How a two-helix minibinder meets a TPR-like helical surface

One tyrosine on a helix of this target touches four residues of the starting binder at once, and its ring and hydroxyl offer both a greasy face and a polar one. The target is a MalT-like TPR region domain-containing protein from Micromonosporaceae, and the sequence may be one domain of it. TPR folds are stacked helical repeats that commonly serve as docking surfaces for other proteins.

Target sequence: MGQFSVDTLEIVSRLRASDVDPAKFDFYTMDCYRSVGANKFARTYATEVIRASADASGVERKPMRIAEAHITLAVIDAREGDLGAAVRHGETAISAERKSLPSLLFAEKEFSSLLTKKYNREPLARSYLEAVRSIATTRPANT
Starting binder, a 67-residue minibinder: MKKKISKIEAEVLTLQLSKYGEDAKGDPEKKKVLYEAGKSLLELIKENKIPKKVEKMIEKFLKAIKS

Structure prediction before any mutation:
């Protein structure tokens, strides 16, 4: 994959080595590629995050990493005009087992904002937005 | 030999450094590793005519991580 050139490998190696959790690099890379609009690379890293986290490697926040990877794919699909696939990924993220509802709602906020701005007249987008509101109002953390 | 980095790579690695920098609060050894990585990235950025916005982002990171 063309995610990092040979000339940056020392920097990448330092980042990977800076934390006991090597999977964190791929997770941060996913987030960063999504932020800069590099959809193809963001999709590649999101797919890897899902696969690696689902294989029960023992990495902390694995359910939340899977959920955030689905949010990344939702954002990318919505940017590319595939609302159906986007909503399916968003629904997967908010329906999945998770450790922290506040973290999930923070992570999905970019997707909800995109739906509101680009797809405000679409019943499918409105249905997803209502599902998020329902989760936010019916499942408060008591801790 | 002149080393190369794309605008996208420079931007992503700068953002990555910022994320790892947040993780490194209170950890001087991690901060040192991140500072050296950031210095290496800045050298690549300057050699490749990367937009000033990205150069300013990495300079801001280097200043913040030293404090």
């Amino acid at each position: 994959m063309g995610q990092f050139s040979v000339d940056t490998l020392e920097i990448v190696s330092r980042l990977r080595a800076s934390d006991v959790d090597p999977a964190k690099f791929d997770f941060y890379t996913m987030d960063c590629y999504r932020s800069v609009g590099a959809n193809k690379f963001a999709r590649t890293y999101a797919t890897e995050v899902i696969r690696a986290s689902a294989d029960a490697s023992g990495v902390e926040r694995k359910p939340m990493r899977i959920a955030e990877a689905h949010i990344t794919l939702a954002v990318i699909d919505a940017r590319e005009g595939d609302l159906g696939a986007a909503v399916r990924h968003g629904e997967t993220a908010i329906s999945a087992e998770r450790k922290s509802l506040p973290s999930l709602l923070f992570a999905e906020k970019e997707f909800s904002s995109l739906l509101t701005k680009k797809y405000n007249r679409e019943p499918l987008a409105r249905s997803y937005l209502e599902a998020v509101r329902s989760i936010a109002t019916t499942r408060p953390a008591n801790t | 030999m002149k080393k190369k980095i794309s605008k996208i790579e420079a931007e992503v690695l700068t953002l990555q450094l910022s994320k790892y920098g947040e993780d490194a609060k209170g950890d001087p050894e991690k901060k040192k590793v991140l500072y050296e990585a950031g210095k290496s990235l800045l050298e690549l950025i300057k050699e490749n005519k990367i937009p000033k916005k990205v150069e300013k982002m990495i300079e801001k990171f280097l200043k913040a991580i030293k404090s």

That tyrosine is Tyr28. In the starting model, the binder's Gln16, Lys19 and Tyr20 lie against it, and the binder's Asp23 hydrogen-bonds to it. Nearby on the target are Phe25 and Cys32, along with charged Lys24, Asp19 and Asp31. Further along, Phe4, Ile11, Leu15, Tyr33 and Val36 make a more hydrophobic surface. The binder's helix 1 covers much of this, while its helix 2 reaches the target's Ile11, Arg14 and Asp19.

Structures and binding verdicts alike are computed here; none has been measured. Each step changes the running best, and a mutation is kept only if the result is predicted to bind better.

The first step is D23R, on helix 1. Carrying D23R, the binder is probably weaker than the running best, so Asp23 stays. Asp23 forms a salt bridge with the target's Lys24 and a hydrogen bond with Tyr28, although it also sits near the like-charged Asp19. Arg23 has neither bond and places a positive charge close to Lys24. Repulsion in place of attraction is a likely reason.

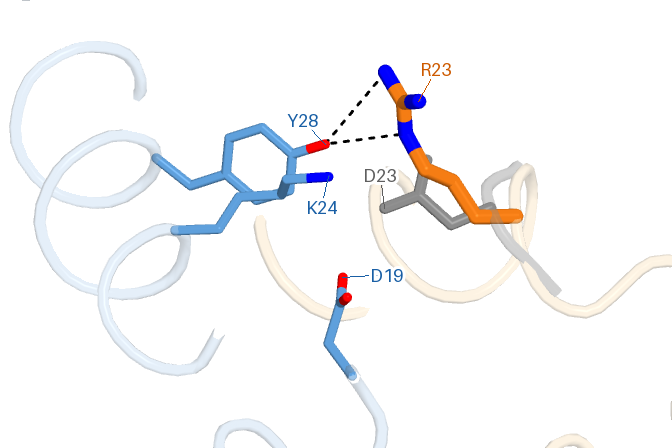
D23R, with the old side chain in gray, the new one in orange and the target's Asp19, Lys24 and Tyr28 in blue. Dashes in these pictures mark polar contacts in a single prediction; the text follows the consensus of the predictions, so the two can differ.

The next step is E11S, also on helix 1. Here E11S is expected to keep binding steady, and it is not carried forward. Glu11 rests against the target's Val36, and the shorter Ser11 hardly reaches it. That contact seems to contribute little, perhaps because a charged side chain gains little from a hydrophobic neighbor.

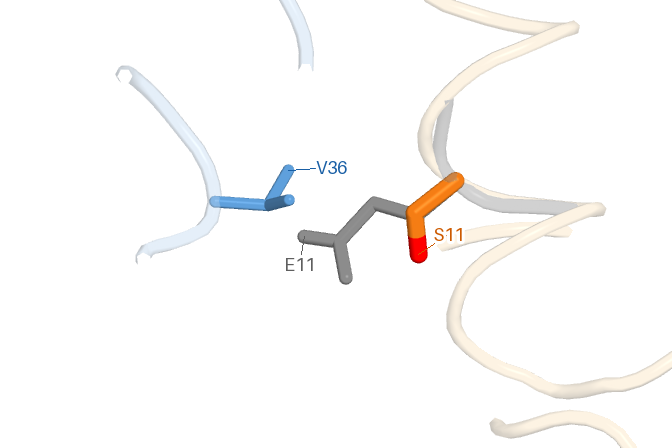
E11S beside the target's Val36.

I8E follows, near the start of helix 1. I8E, compared with the running best, is predicted to reduce affinity for the target, and Ile8 is kept. Ile8 lies against the target's Tyr33. Glu8 makes only faint contact with Tyr33, Val36 and Ala38. A charged group probably suits this largely hydrophobic patch less well than an aliphatic one.

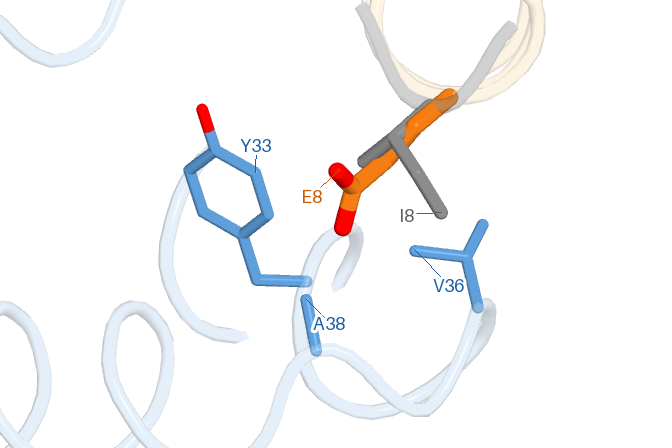
I8E with the target's Tyr33, Val36 and Ala38.

Two mutations come together next: E9L on helix 1 and L41V on helix 2. Carrying E9L and L41V, the binder is probably much weaker than the running best, and both are dropped. Glu9 touches the target's Phe4, Ser5 and Thr8 and hydrogen-bonds with Ser5 and Thr8, including the backbone of Ser5; Leu41 touches Ile11. The model gives no dependable placement for the double mutant, so its new contacts cannot be read. Leucine cannot replace Glu9's side-chain hydrogen bonds, which may matter, but the pair does not show which mutation does the harm.

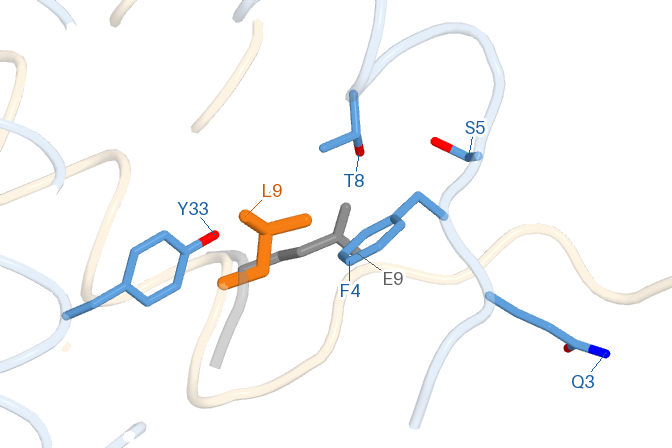
E9L with the target's Gln3, Phe4, Ser5, Thr8 and Tyr33.

Position 41 is then changed alone, to aspartate. Here L41D is predicted to lower binding by a wide margin, and Leu41 remains. Leu41 sits against the target's Ile11, and once again the variant has no reliably modelled pose. The likely problem is a negative charge placed where the neighbor is purely hydrophobic.

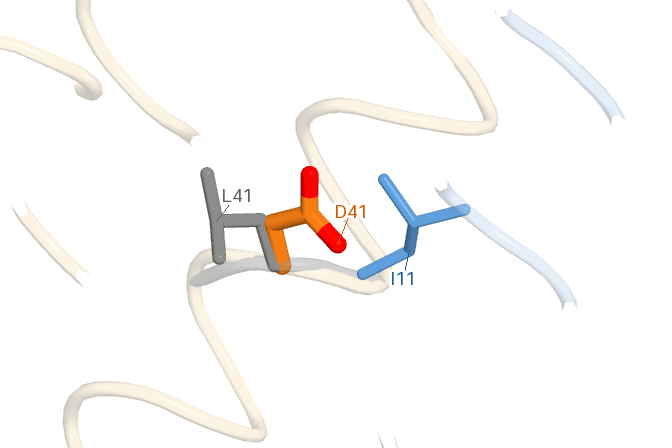
L41D, laid onto the earlier design's pose, with the target's Ile11.

The same residue is now cut back to alanine. L41A, compared with the running best, is predicted to enhance affinity for the target, so Ala41 joins the running best. The contacts do not readily explain this. Ala41 scarcely meets Ile11, and Ile8 loses Tyr33 while Glu9 loses its hydrogen bond to Thr8. In return, the backbone of Lys4 gains a hydrogen bond to Ser5, Ser40 gains one to Arg14, and Leu44 meets Asp7. The gain may come from these shifts, but that is uncertain.

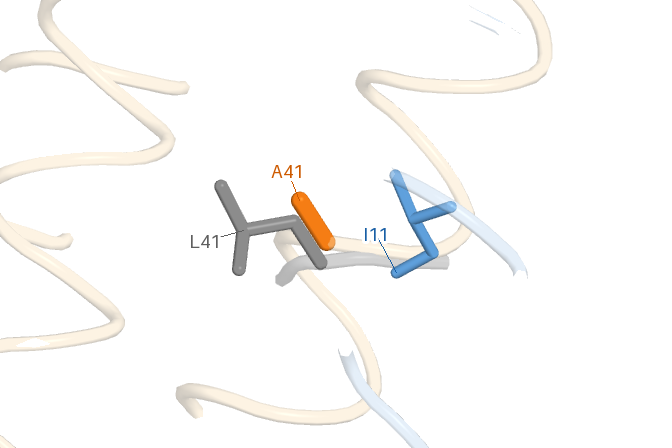
L41A beside the target's Ile11.

Another pair follows on helix 2: K30R and A37I. Carrying K30R and A37I, the binder is probably stronger than the running best, and both are carried forward. Lys30 has a salt bridge with the target's Asp19 and touches Ser18; Arg30 keeps the salt bridge but comes near the like-charged Lys24. Ala37 only grazes Ile11, Arg14 and Leu15, whereas Ile37 sits firmly against Arg14 and Leu15. The added hydrophobic surface is a plausible source of the gain, though the pair does not isolate it.

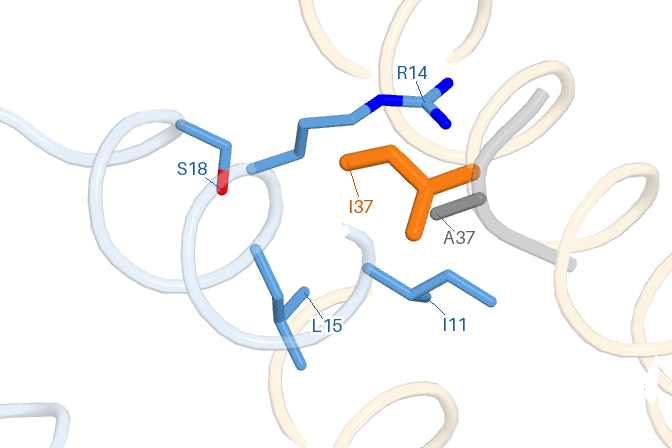
A37I with the target's Ile11, Arg14, Leu15 and Ser18.

Back on helix 1, the next step is Y20F, which removes one hydroxyl. Here Y20F is expected to lower binding, and Tyr20 stays. Tyr20 touches the target's Leu15, Asp19 and Tyr28, and its side chain hydrogen-bonds to the backbone of Phe25. Phe20 keeps those three neighbors and also lies against Phe25, but the hydrogen bond is gone. Its loss is the simplest explanation, since the aromatic ring is still there.

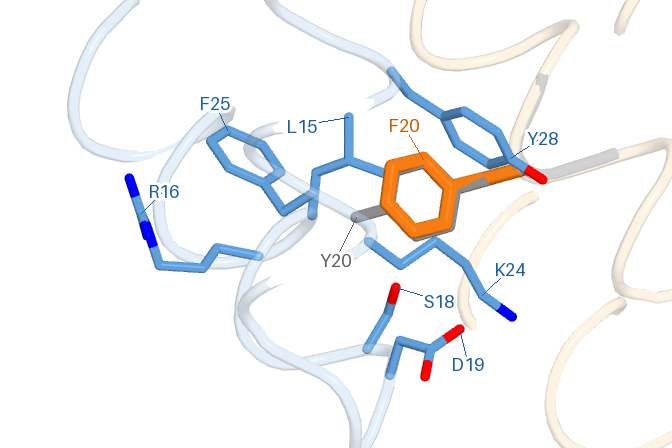
Y20F with the target's Leu15, Arg16, Ser18, Asp19, Lys24, Phe25 and Tyr28.

Q16N shortens a polar side chain in the middle of helix 1. Q16N, compared with the running best, is predicted to preserve affinity for the target, and Gln16 is retained. Gln16 touches the target's Leu15 and hydrogen-bonds to Thr29. Asn16 keeps both and adds contact with Phe25. One amide replaces another, so the local chemistry hardly changes.

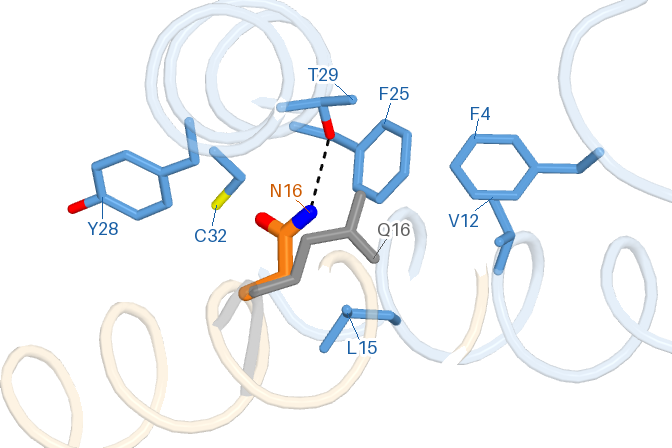
Q16N with the target's Phe4, Val12, Leu15, Phe25, Tyr28, Thr29 and Cys32.

The same position then receives a valine. Carrying Q16V, the binder is probably stronger than the running best, and Val16 is kept. The hydrogen bond to Thr29 and the contact with Leu15 disappear, but Val16 lies against the target's Phe25, Tyr28, Thr29 and Cys32. Hydrophobic contact probably pays better here than an amide, which also fits the even result for asparagine.

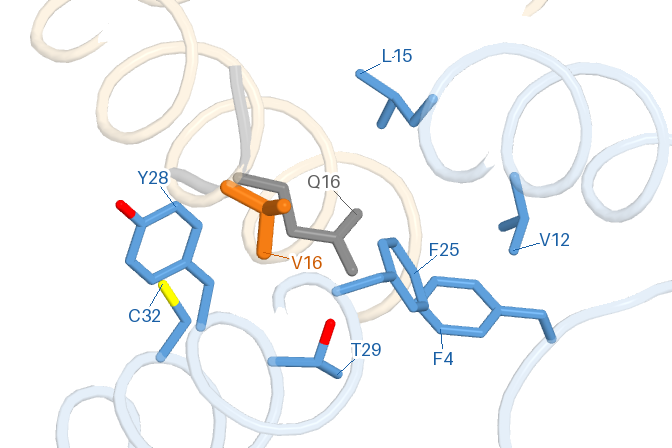
Q16V with the target's Phe4, Val12, Leu15, Phe25, Tyr28, Thr29 and Cys32.

On helix 2, I37F exchanges an aliphatic side chain for an aromatic ring. Here I37F is predicted to lower binding sharply, and Ile37 stays. Phe37 keeps the target's Arg14 and Leu15 and adds Ile11, so its own contacts look richer. Elsewhere, Glu9 loses its contact and hydrogen bond with Ser5, and Ser40 loses its hydrogen bond to Arg14. The larger ring may be too bulky for this spot and disturb its surroundings.

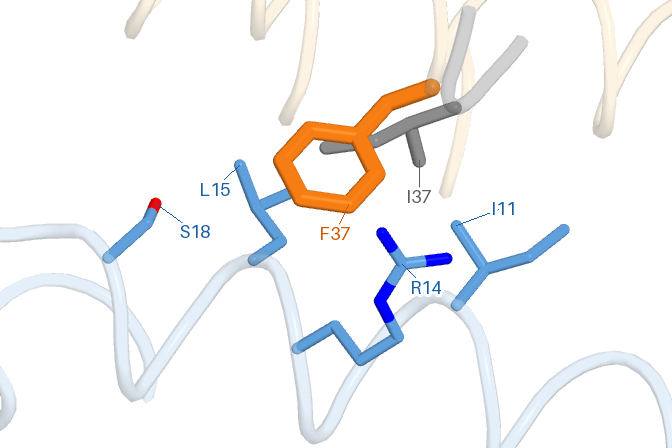
I37F with the target's Ile11, Arg14, Leu15 and Ser18.

Position 11 returns with its charge reversed, as E11R. E11R, compared with the running best, is predicted to preserve affinity for the target, and Glu11 remains. Both Glu11 and Arg11 rest against the target's Val36. As Val36 carries no charge, the sign of the binder's charge probably matters little.

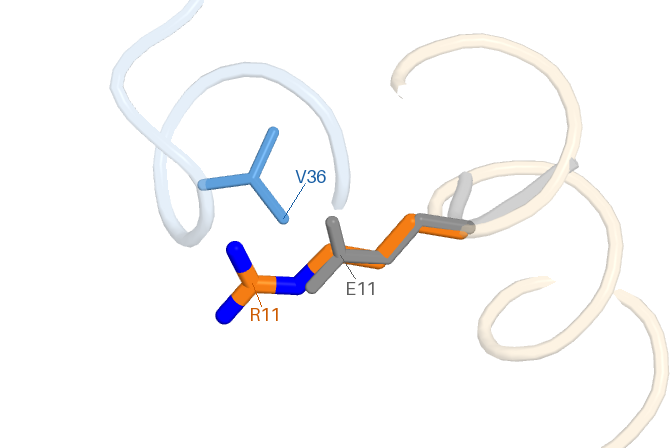
E11R beside the target's Val36.

The next step joins K4H, in the loop before helix 1, to I37Y on helix 2. Carrying K4H and I37Y, the binder is probably weaker than the running best, and neither is kept. The backbone of Lys4 hydrogen-bonds to the target's Ser5 and Asp7; His4 loses both bonds and only skims Ser5. Tyr37 still meets Arg14 and Leu15 and adds Ile11, while Ser40 loses its bond to Arg14. Another bulky ring at position 37 may be part of the trouble, but the lost loop bonds could be as well.

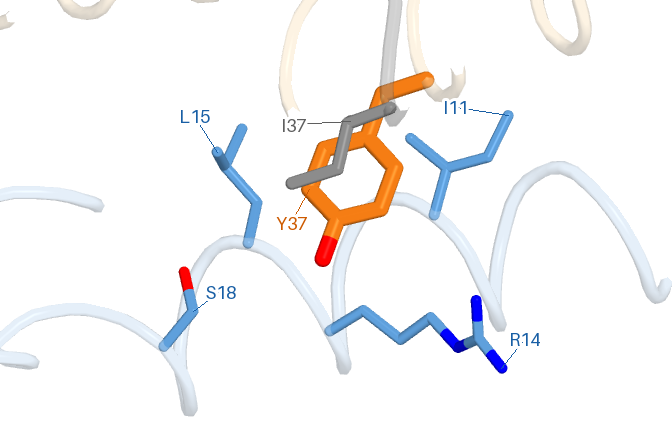
I37Y with the target's Ile11, Arg14, Leu15 and Ser18.

E11L on helix 1 is now paired with R30K on helix 2. Here E11L and R30K together are expected to keep binding steady, and neither is adopted. Leu11 touches the target's Val36 as Glu11 does, and Lys30 keeps the salt bridge with Asp19. The preserved positive charge at position 30 likely helps explain the even result, though opposing effects within the pair cannot be excluded.

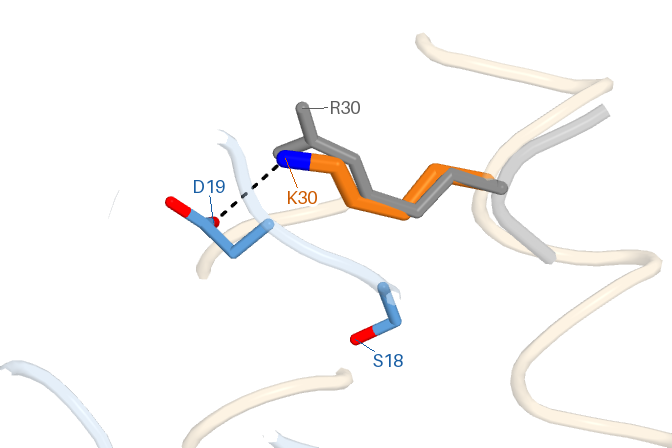
R30K with the target's Ser18 and Asp19.

L15I, on helix 1, moves a branch of the side chain without changing its size. L15I, compared with the running best, is predicted to reduce affinity for the target, and Leu15 stays. Both versions touch the target's Cys32, so the direct contact does not explain the drop. Around it, Glu11 loses Val36, and Val16 and Lys19 lose Cys32. The altered side-chain shape may upset these neighbors.

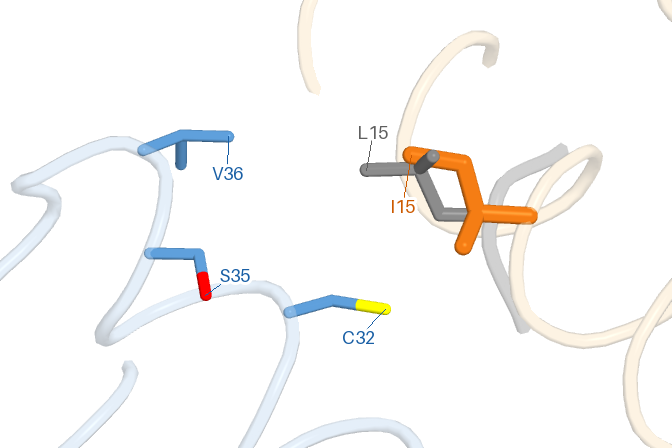
L15I with the target's Cys32, Ser35 and Val36.

Two neighbors on helix 2 change next, through E36Q and I37V. Carrying E36Q and I37V, the binder is probably no different from the running best, which keeps Glu36 and Ile37. Residue 36 has only marginal contact with the target's Arg14 in either form, and Val37 touches Arg14 and Leu15 just as Ile37 does. Valine and isoleucine are similar branched aliphatics, which probably accounts for the match.

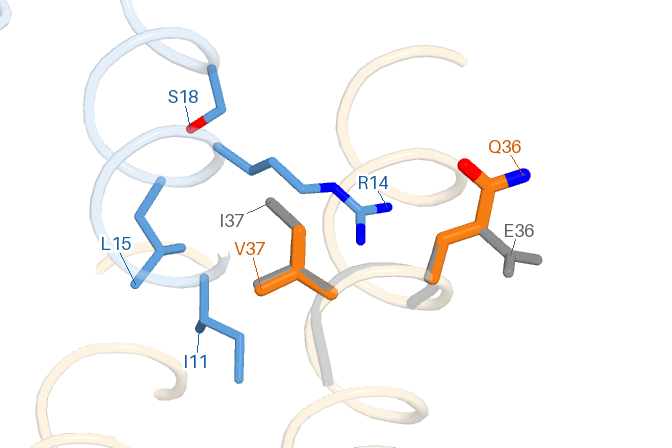
I37V and E36Q with the target's Ile11, Arg14, Leu15 and Ser18.

V16L tests a longer aliphatic side chain on helix 1. Here V16L is predicted to keep binding steady, and Val16 is retained. Leu16 still meets the target's Tyr28 and Cys32, giving up Phe25 and Thr29 but gaining Leu15. Tyr20 loses its hydrogen bond to the backbone of Phe25, while Glu9 gains one to Thr8. Position 16 probably stays satisfied because it remains hydrophobic, with gains and losses elsewhere roughly balancing.

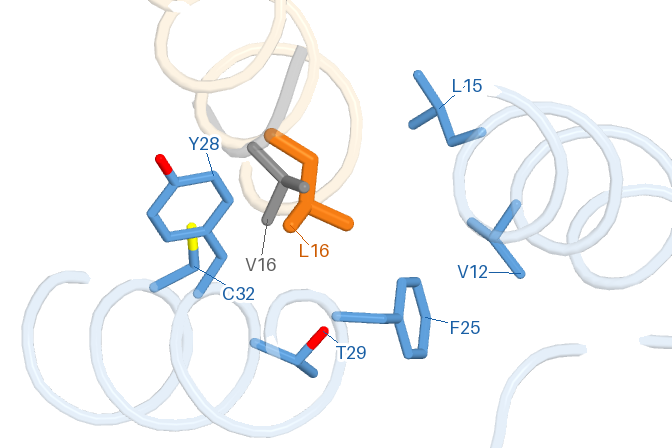
V16L with the target's Val12, Leu15, Phe25, Tyr28, Thr29 and Cys32.

A41Y puts a large aromatic side chain on helix 2. A41Y, compared with the running best, is predicted to preserve affinity for the target, and Ala41 stays. Tyr41 lies against Ile11, which Ala41 hardly meets, but the backbone of Lys4 loses its hydrogen bond to Asp7, and Glu11 and Leu17 lose their contacts with Val36 and Leu15. The new contact may simply be offset by those losses.

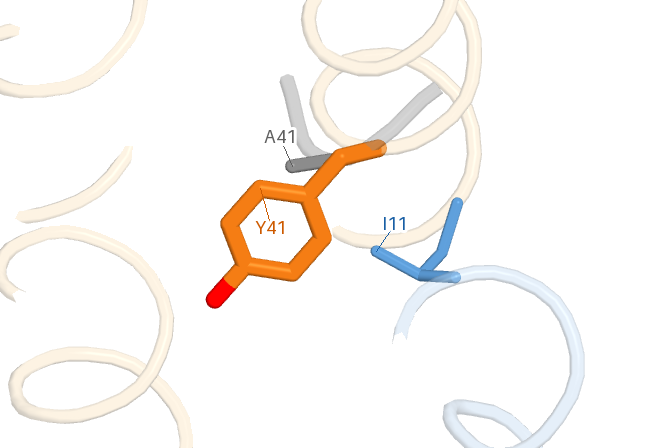
A41Y beside the target's Ile11.

The overall best is therefore the design that gained Val16, on top of Ala41, Arg30 and Ile37. It is predicted to bind far better than the starting binder, and its modelled interface is confident.

Final binder: MKKKISKIEAEVLTLVLSKYGEDAKGDPERKKVLYEIGKSALELIKENKIPKKVEKMIEKFLKAIKS

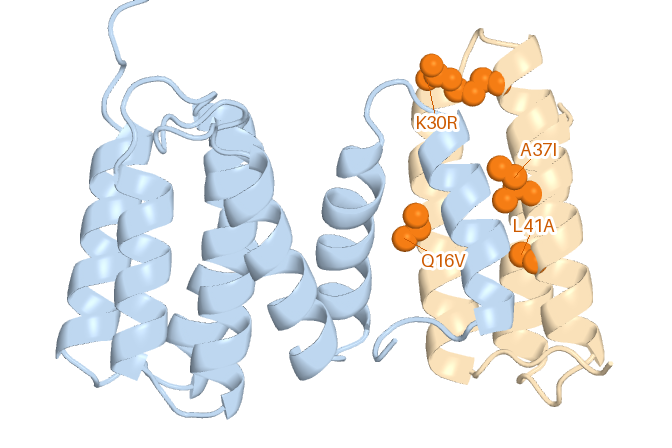
The whole final complex, target in pale blue and binder in pale orange, with side chains that differ from the start as orange spheres.

What the predictions favor is a mostly hydrophobic helix 1 with a few well-placed polar groups. Position 16, facing Phe25, Tyr28 and Cys32, wants an aliphatic side chain: valine outdoes glutamine, and leucine matches valine. Position 8 favors isoleucine over glutamate beside Tyr33, and position 15 favors leucine over isoleucine. Tyrosine at 20 should keep its hydroxyl, and aspartate at 23 suits Lys24 where arginine does not. Lys19, never varied, pairs with Asp31 and is sensible to keep.

On helix 2, position 37 favors a branched aliphatic against Arg14 and Leu15. Phenylalanine is predicted to be very costly there, and tyrosine is doubtful, having been tried only alongside K4H. Position 30 wants a positive charge for Asp19, with no clear preference between lysine and arginine. Position 41 accepts alanine or tyrosine, does less well with leucine, and should not carry aspartate; no simple size rule covers all of these.

Position 11 tolerates nearly anything tried, so it is a poor place to look for affinity. Glu9 and the loop backbone at Lys4 are worth preserving for their hydrogen bonds, though their mutations were tested only in pairs. Above all, avoid misplaced charge near Ile11, Tyr33 or Lys24, and do not assume that more contact at one residue means a better binder.